# An antibody Fv against a charged helical face of Rpo4

The site on DNA-directed RNA polymerase subunit Rpo4, from the TACK group of archaea, is largely helical and mixes glutamates and lysines with hydrophobic residues. Water solvates charged groups well, so a binder has to compensate for the water it displaces from them. All structures here are computational predictions, and each outcome is calculated from the modelled interface rather than measured.

Target sequence: MPKKIVECKEATISAVKEFLEKLKESVELSPMQRVTLDYASKLAKLPSEKAEALVSKLVEEFKLSRFTAVQIANILPQTIEELRTLLVVEGRIFLTSELEKMLSIIKEFSE

Starting Fv: VH: QVQLVQSGAEVKKPGASVKVSCKASGYTYTFLAIHWVRQAPGQGLEWMGRIKFDSGDTKYAPRLQDRVTMTRDTSTSTVYMELSSLRSEDTAVYYCARYGLDLRIYWGQGTTVTVSS VL: DVVMTQSPLSLPVTLGQPASISCKSSQSYLDSWGLADLNWFQQRPGQSPRRLIYWTKNRVSGVPDRFSGSGSGTDFTLKISRVEAEDVGVYYCMQSLQGLRTFGQGTRLEIK

Backbone model:
Amino acid sequence: MPKKIVECKEATISAVKEFLEKLKESVELSPMQRVTLDYASKLAKLPSEKAEALVSKLVEEFKLSRFTAVQIANILPQTIEELRTLLVVEGRIFLTSELEKMLSIIKEFSE
Amino acid sequence: QVQLVQSGAEVKKPGASVKVSCKASGYTYTFLAIHWVRQAPGQGLEWMGRIKFDSGDTKYAPRLQDRVTMTRDTSTSTVYMELSSLRSEDTAVYYCARYGLDLRIYWGQGTTVTVSS
Amino acid sequence: DVVMTQSPLSLPVTLGQPASISCKSSQSYLDSWGLADLNWFQQRPGQSPRRLIYWTKNRVSGVPDRFSGSGSGTDFTLKISRVEAEDVGVYYCMQSLQGLRTFGQGTRLEIK
Repeated sequence: MPKKIVECKEATISAVKEFLEKLKESVELSPMQRVTLDYASKLAKLPSEKAEALVSKLVEEFKLSRFTAVQIANILPQTIEELRTLLVVEGRIFLTSELEKMLSIIKEFSE
Repeated sequence: QVQLVQSGAEVKKPGASVKVSCKASGYTYTFLAIHWVRQAPGQGLEWMGRIKFDSGDTKYAPRLQDRVTMTRDTSTSTVYMELSSLRSEDTAVYYCARYGLDLRIYWGQGTTVTVSS
Repeated sequence: DVVMTQSPLSLPVTLGQPASISCKSSQSYLDSWGLADLNWFQQRPGQSPRRLIYWTKNRVSGVPDRFSGSGSGTDFTLKISRVEAEDVGVYYCMQSLQGLRTFGQGTRLEIK
């Protein structure tokens, strides 16, 4: 039977890292999975639980797409300008007060 | 949800030390950080420092750094604040606090420390 | 060392009237976007403090919209548009800089 994709959701880099680390405990990873784990291990900035909490907060508070919230959690922008760059795909204007609040939330999760 | 429960009131003589505990009950994140803030009777708030659970990393207010030590015990989800060489002006209510993911600050119930001759 | 100076230290206000509290930093400095990580706290009688405002002007969830913060550089203000009985207490500003926190001395708000 061919594989069927039922649903796709964006995952944080740290969620990918932790999933593959657990999977490695029971099966030998494919070459692609090993490369992926190597990159995720080098790039993850937050523990997966914390990254997912940040994603959920951004989606709920600002109505962001999950794609954008995950990008923010992966990158952890430090300035308004970096944040604006990640928000371009949302296709709407954000007030300065909204951006300042977003950045404050991001900085709280970065500690 | 993490709740902060502090140890009970202390009475100390000048020159002694005091060690106040703050237990994080409930689900505890390894990235949790605990701040300490004190308030002398009829006076304002003074930030003393903070400690991170995951690393034990500390940061202290410069005015207190020579007398304050913060430690943590990850097995009991408890942080400790120890203040040495006590003086009468150290009489205060000592609070532990944490930042929530909702940007609120959650406080322990406070611990009264009285330094009297 | 940064010193945060509040004025007035005592603020009697008639119920339903506005109130304004000033907080000044002893040093002029610039943040990366023109705002400071400046917070406002409220301490009601017999209670632990609660955060009202973060990053100069953002209300914490559940804080009534009659509270507003403003300012830049070294000068910051907390305003209450219509004082209510439950607003009685002491208000503190606090600045966070490089992991250090510094509170102002407090402003006691009372109903006349």

Numbering is sequential along each chain and follows no antibody convention. Each step mutates the best design so far.

## The heavy-chain loops and light-chain CDR-L1 and CDR-L2

Step 1 scores heavy-chain Y29F with light-chain L35F. Predicted verdict: a large loss. In the starting design, heavy-chain Y29 rests against target E49 and light-chain L35 against target E100. One mutation removes a hydroxyl and the other adds bulk, but the variant cannot be placed reliably, so the cause stays open.

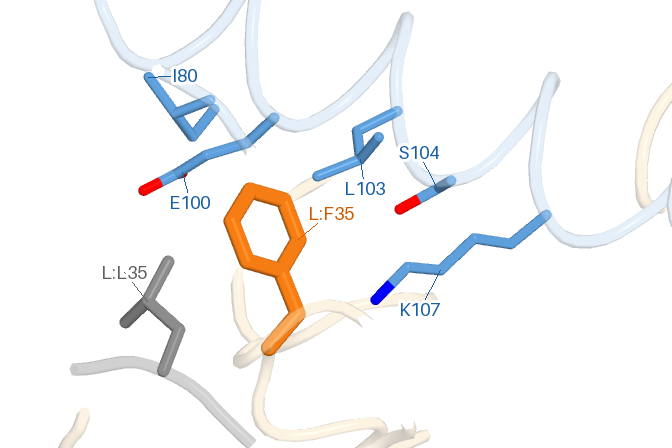
Light-chain L35F overlaid on the earlier pose, with the old side chain gray, the new one orange and target residues including E100 and L103 blue. Here and below, any dashes link polar atoms that lie close in one sampled model; some don't hold up in repeat predictions, and the text doesn't count them.

Step 2 combines heavy-chain F31Q and L101N with light-chain N58E. Computed consequence: weakened binding. Beforehand, heavy-chain F31 meets target K50, heavy-chain L101 meets target A53 and F109, and light-chain N58 grazes target K101. The new geometry is uncertain, though making two hydrophobic side chains polar plausibly costs packing.

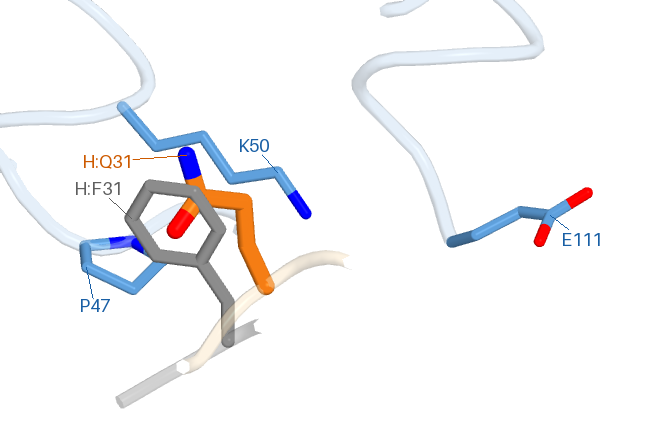
Heavy-chain F31Q overlaid on the earlier pose, near target P47, K50 and E111.

Step 3 evaluates heavy-chain Y27T and Y99H with light-chain W55L, and the result is a much looser predicted binder. Heavy-chain Y27 originally hydrogen-bonds to target E49, heavy-chain Y99 lies against target E108, and light-chain W55 covers target S104 and K107. All three shrink, which may remove too much surface, but no dependable pose emerges.

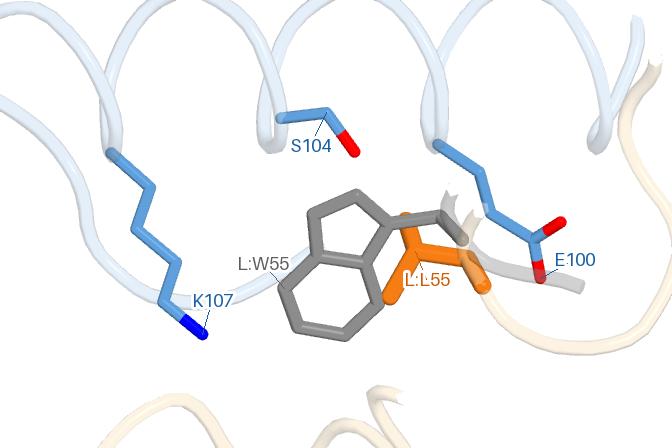
Light-chain W55L with target E100, S104 and K107.

Step 4 makes heavy-chain F31D with light-chain Y54D and K57Y, and modelled affinity appears far lower. The aspartates replace rings that touch target K50 and S104, while tyrosine cannot reproduce the salt bridge from light-chain K57 to target E100. Lost packing and a more negative binder may both matter, although the variant's placement is unresolved.

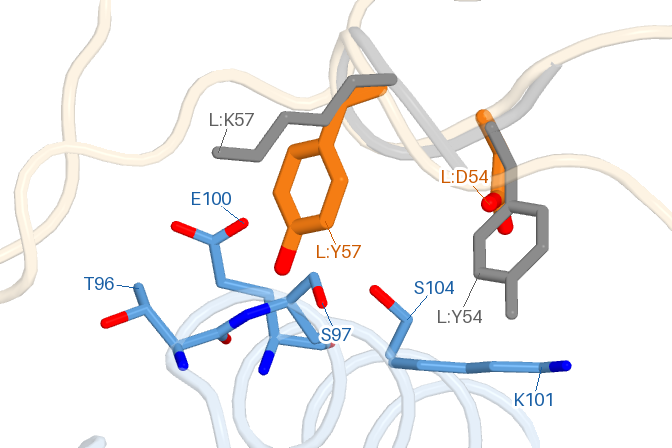
Light-chain K57Y and Y54D overlaid on the earlier pose, near target E100, K101 and S104.

Should heavy-chain Y99N and light-chain K57Y and N58Y be made, as in step 5, recognition is expected to deteriorate sharply. The lysine paired with target E100 is again removed, along with the ring against target E108. Without a trustworthy structure, the three effects cannot be separated.

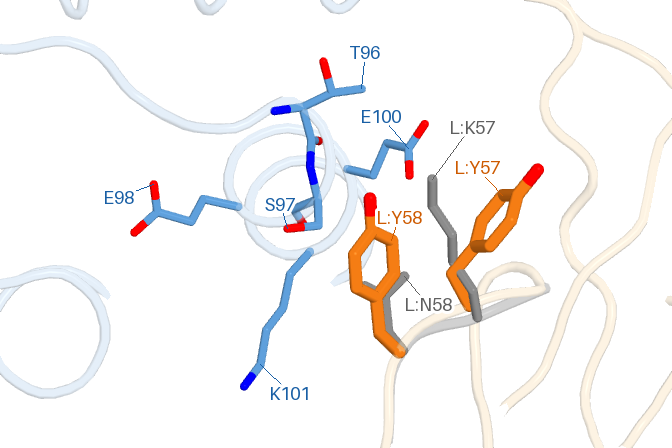
Light-chain N58Y and K57Y overlaid on the earlier pose, near target S97, E100 and K101.

Judged against the best design so far, light-chain N58T in step 6 confers greatly diminished predicted binding. The asparagine only brushes target K101, and the variant has no settled binding mode. Threonine's branching might disturb the loop, but the contacts do not explain a loss this large.

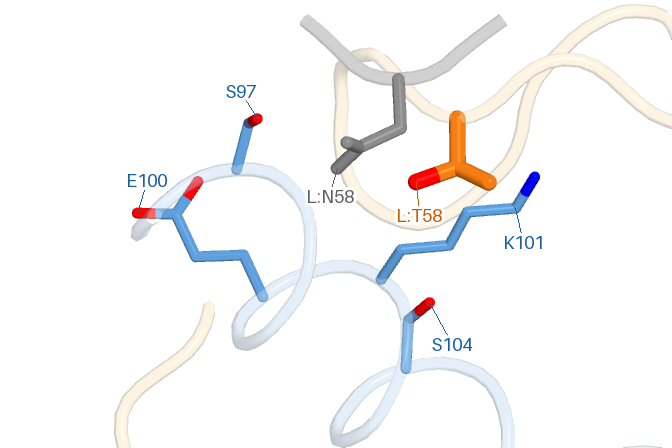
Light-chain N58T with target E100, K101 and S104.

Step 7 scores heavy-chain F31Y with light-chain W33D. Predicted verdict: a large loss, so the starting design stays. The heavy-chain ring beside target K50 gains a hydroxyl, and the light-chain indole on target L103 becomes a small acid. The latter is the harsher change chemically, though the new contacts are unknown.

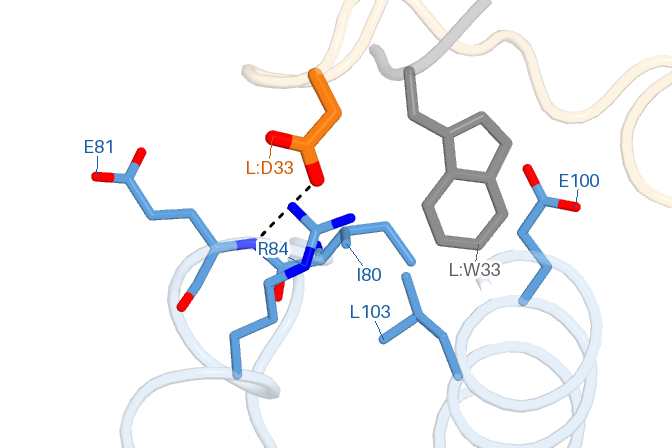
Light-chain W33D with target I80, E100 and L103.

## CDR-H3 and the target's C-terminal end

Step 8 makes heavy-chain Y99R. Computed consequence: greatly strengthened binding. Where tyrosine simply leans on target E108, arginine forms salt bridges with E108 and E111, hydrogen-bonds to the E108 backbone and lies along E111. Its positive charge probably suits this acidic end of the target.

Elsewhere, light-chain Y54 and W55 now reach target E108 and light-chain N58 hydrogen-bonds to target S104, while heavy-chain Y27 loses its hydrogen bond to target E49. Y99R is carried forward.

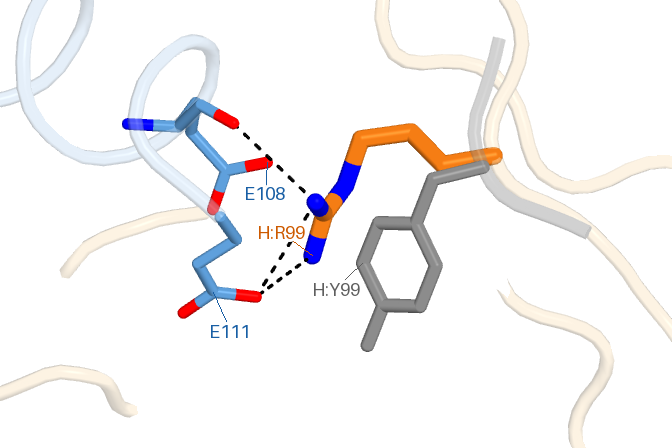
Heavy-chain Y99R with target E108 and E111, the earlier binder overlaid on the new pose.

Step 9 evaluates heavy-chain T30V and L103D, giving a much looser predicted binder. The valine gains contact with target P47. The aspartate trades leucine's packing against target E108 and F109 for a salt bridge to target K57, and heavy-chain F31 leaves target P47. The new ion pair may not repay the cost of putting an acid where leucine met a ring and a glutamate.

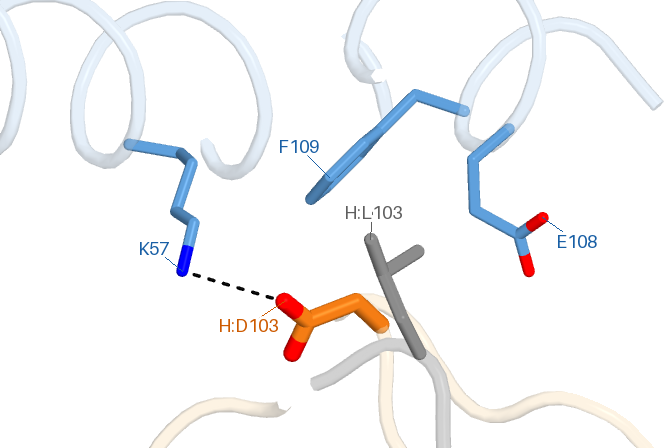
Heavy-chain L103D with target K57, E108 and F109.

## The light-chain loops along the C-terminal helix

Step 10 makes light-chain D31Y and N58F, and modelled affinity appears higher. Light-chain Y31 reaches target K107, where aspartate had no steady partner. Light-chain F58 exchanges the hydrogen bond to target S104 for packing across E100, K101 and S104. Both rings plausibly exploit the nonpolar stems of charged side chains, though neither is tested alone.

Light-chain S32 and W33 also gain hydrogen bonds, to the target's Q78 backbone and S104 respectively, while some packing is lost, including that of light-chain L35 on target E100. Both mutations are carried forward.

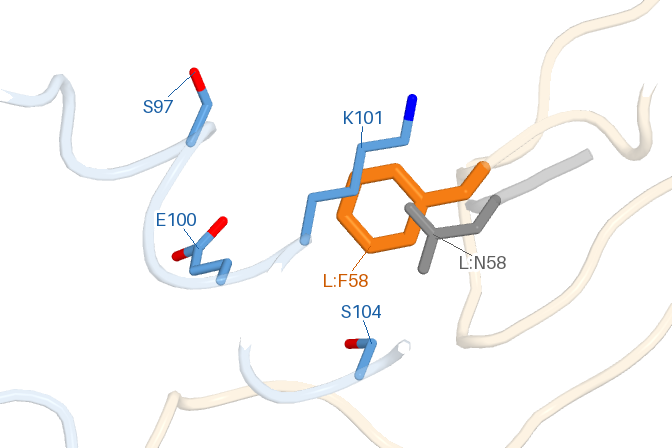
Light-chain N58F with target E100, K101 and S104.

Should heavy-chain F31T and light-chain W55F be made, as in step 11, recognition is expected to stay about the same. Threonine keeps target P47 but releases E49 and K50. Phenylalanine keeps target S104 and K107 but loses the packing and hydrogen bond at E108. Heavy-chain L101 picks up target E49, perhaps compensating in part. Neither mutation is kept.

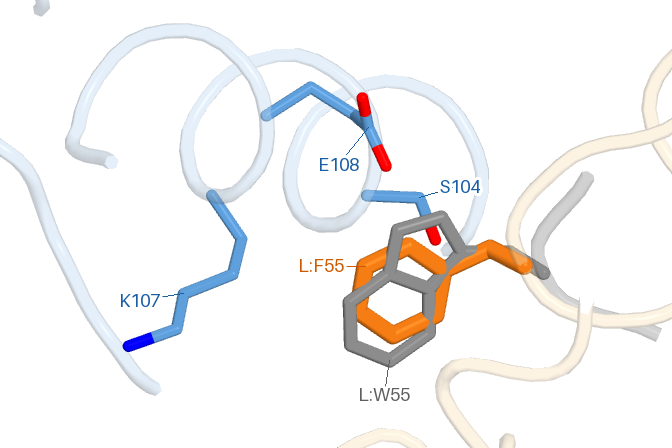
Light-chain W55F with target S104, K107 and E108.

Judged against the best design so far, heavy-chain Y29F with light-chain W33D in step 12 confers diminished predicted binding. Heavy-chain F29 no longer holds target E49. Light-chain W33 spans target I80, E100, L103, S104 and K107 and hydrogen-bonds to S104, whereas aspartate retains only L103. Either loss could contribute.

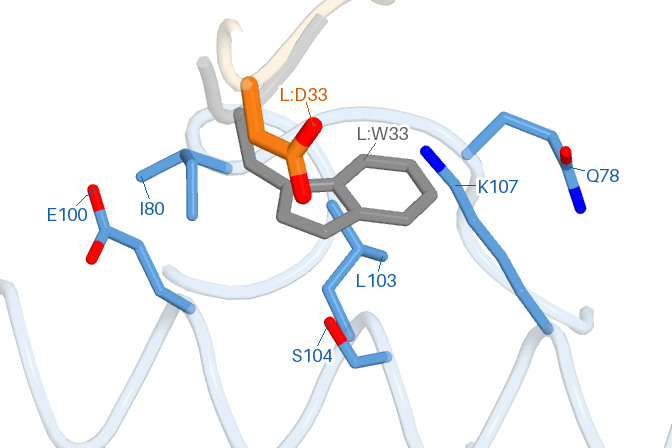
Light-chain W33D with target I80, L103, S104 and K107.

Step 13 scores light-chain W33D alone. Predicted verdict: a large loss. Aspartate touches target I80 and hydrogen-bonds to its backbone, and light-chain L35 regains target E100, but these apparently cannot replace the broad indole. The contacts do not explain why this mutation fares worse alone than in step 12.

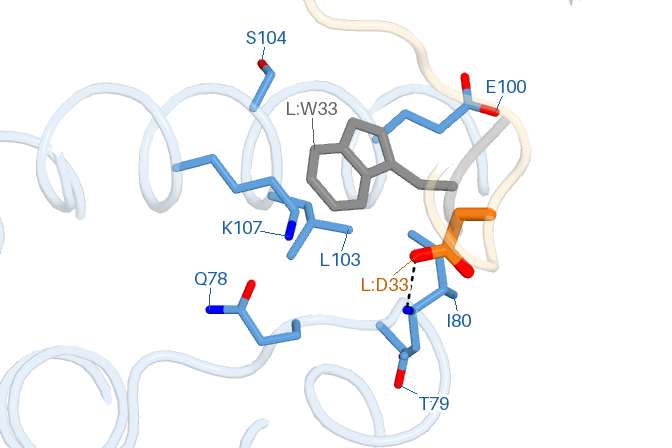
Light-chain W33D with target T79, I80 and L103.

Step 14 evaluates heavy-chain Y29I and L103H with light-chain W33Y, and the predicted binder is much looser. Isoleucine still meets target E49, and histidine keeps target E108 while adding a hydrogen bond to it and contact with I105. Heavy-chain L101 shifts from target A53 to F109. Light-chain Y33 covers only target I80 and L103. That smaller footprint echoes step 13, but burying a polar histidine may also cost.

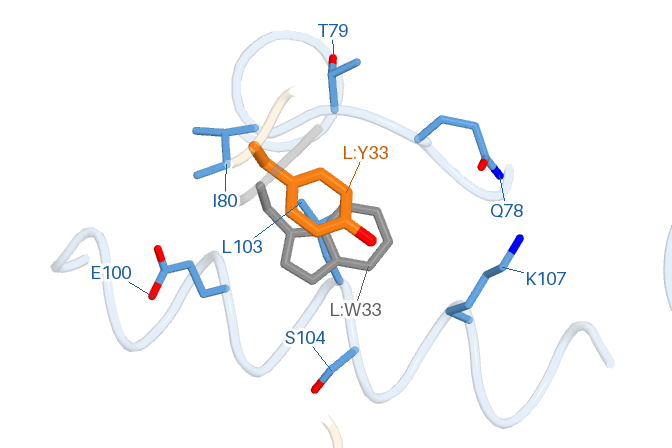
Light-chain W33Y with target I80, L103 and S104.

## CDR-H3 and CDR-H1 between target K50 and E111

Step 15 makes heavy-chain R99Y with light-chain S32V, and modelled affinity appears lower. Tyrosine scarcely reaches target E108, giving up the salt bridge and backbone hydrogen bond, although it also removes a positive charge near target K50. Valine stays against target T79 but loses serine's hydrogen bond to the Q78 backbone. The result agrees with step 8, though both mutations may contribute.

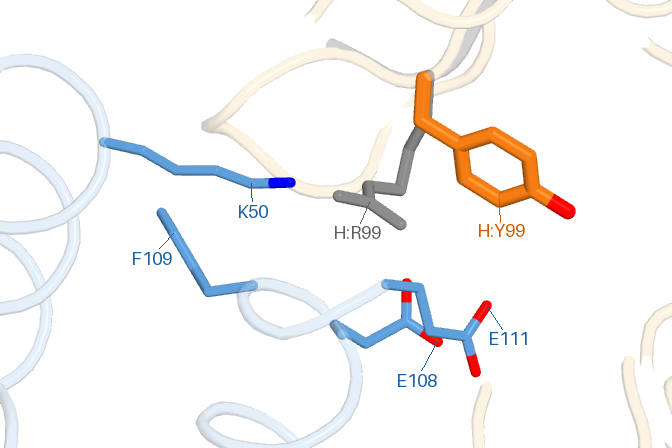
Heavy-chain R99Y with target K50, E108 and E111.

Step 16 combines heavy-chain F31W and A33I with light-chain L97I. Computed consequence: strengthened binding. Heavy-chain W31 keeps target P47 and K50 but drops E49, heavy-chain I33 just reaches target E111, and light-chain position 97 still has no steady contact. Heavy-chain Y29 gains a hydrogen bond to target E49, and heavy-chain R99 regains its salt bridge to target E111. The benefit may therefore come indirectly from loop positioning, and no single mutation can be credited. All three are kept.

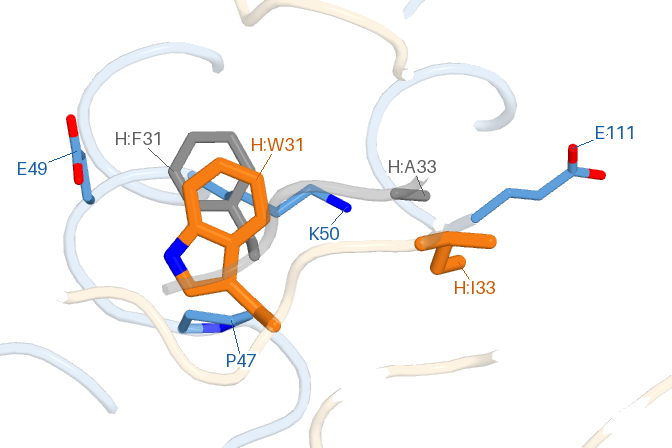
Heavy-chain F31W and A33I with target P47, E49, K50 and E111.

## The whole interface

The best design overall carries heavy-chain F31W, A33I and Y99R and light-chain D31Y, N58F and L97I. It is predicted to bind far better than the start, with a confidently modelled interface.

Final Fv: VH: QVQLVQSGAEVKKPGASVKVSCKASGYTYTWLIIHWVRQAPGQGLEWMGRIKFDSGDTKYAPRLQDRVTMTRDTSTSTVYMELSSLRSEDTAVYYCARRGLDLRIYWGQGTTVTVSS VL: DVVMTQSPLSLPVTLGQPASISCKSSQSYLYSWGLADLNWFQQRPGQSPRRLIYWTKFRVSGVPDRFSGSGSGTDFTLKISRVEAEDVGVYYCMQSIQGLRTFGQGTRLEIK

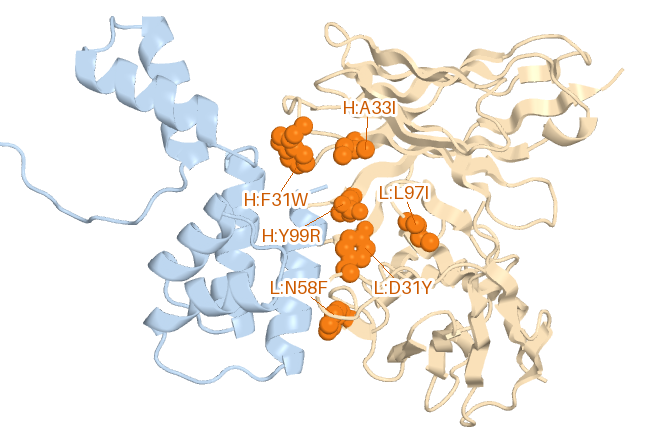
The final complex, with the target pale blue, the binder pale orange and side chains that differ from the start as orange spheres.

The predictions favor positive charge facing the target's glutamates. The clearest case is arginine at heavy-chain 99, paired with target E108 and E111. Light-chain R51, R101 and K57 add salt bridges to target E108, E111 and E100 respectively.

They also favor broad rings along the C-terminal helix, above all tryptophan at light-chain 33, with tyrosine at light-chain 31 and phenylalanine at 58 supported as a pair. On the heavy chain, the preferred design keeps leucines at 101 and 103 and aromatics at 29 and 31. Heavy-chain 31 and light-chain 55 seem more tolerant, accepting threonine and phenylalanine together.

The predictions argue against aspartate at light-chain 33 and threonine at light-chain 58. Less directly, they disfavor polar replacements for the CDR-H3 leucines and removal of light-chain K57. A new hydrogen bond or salt bridge here does not appear to make up for losing broad nonpolar contact.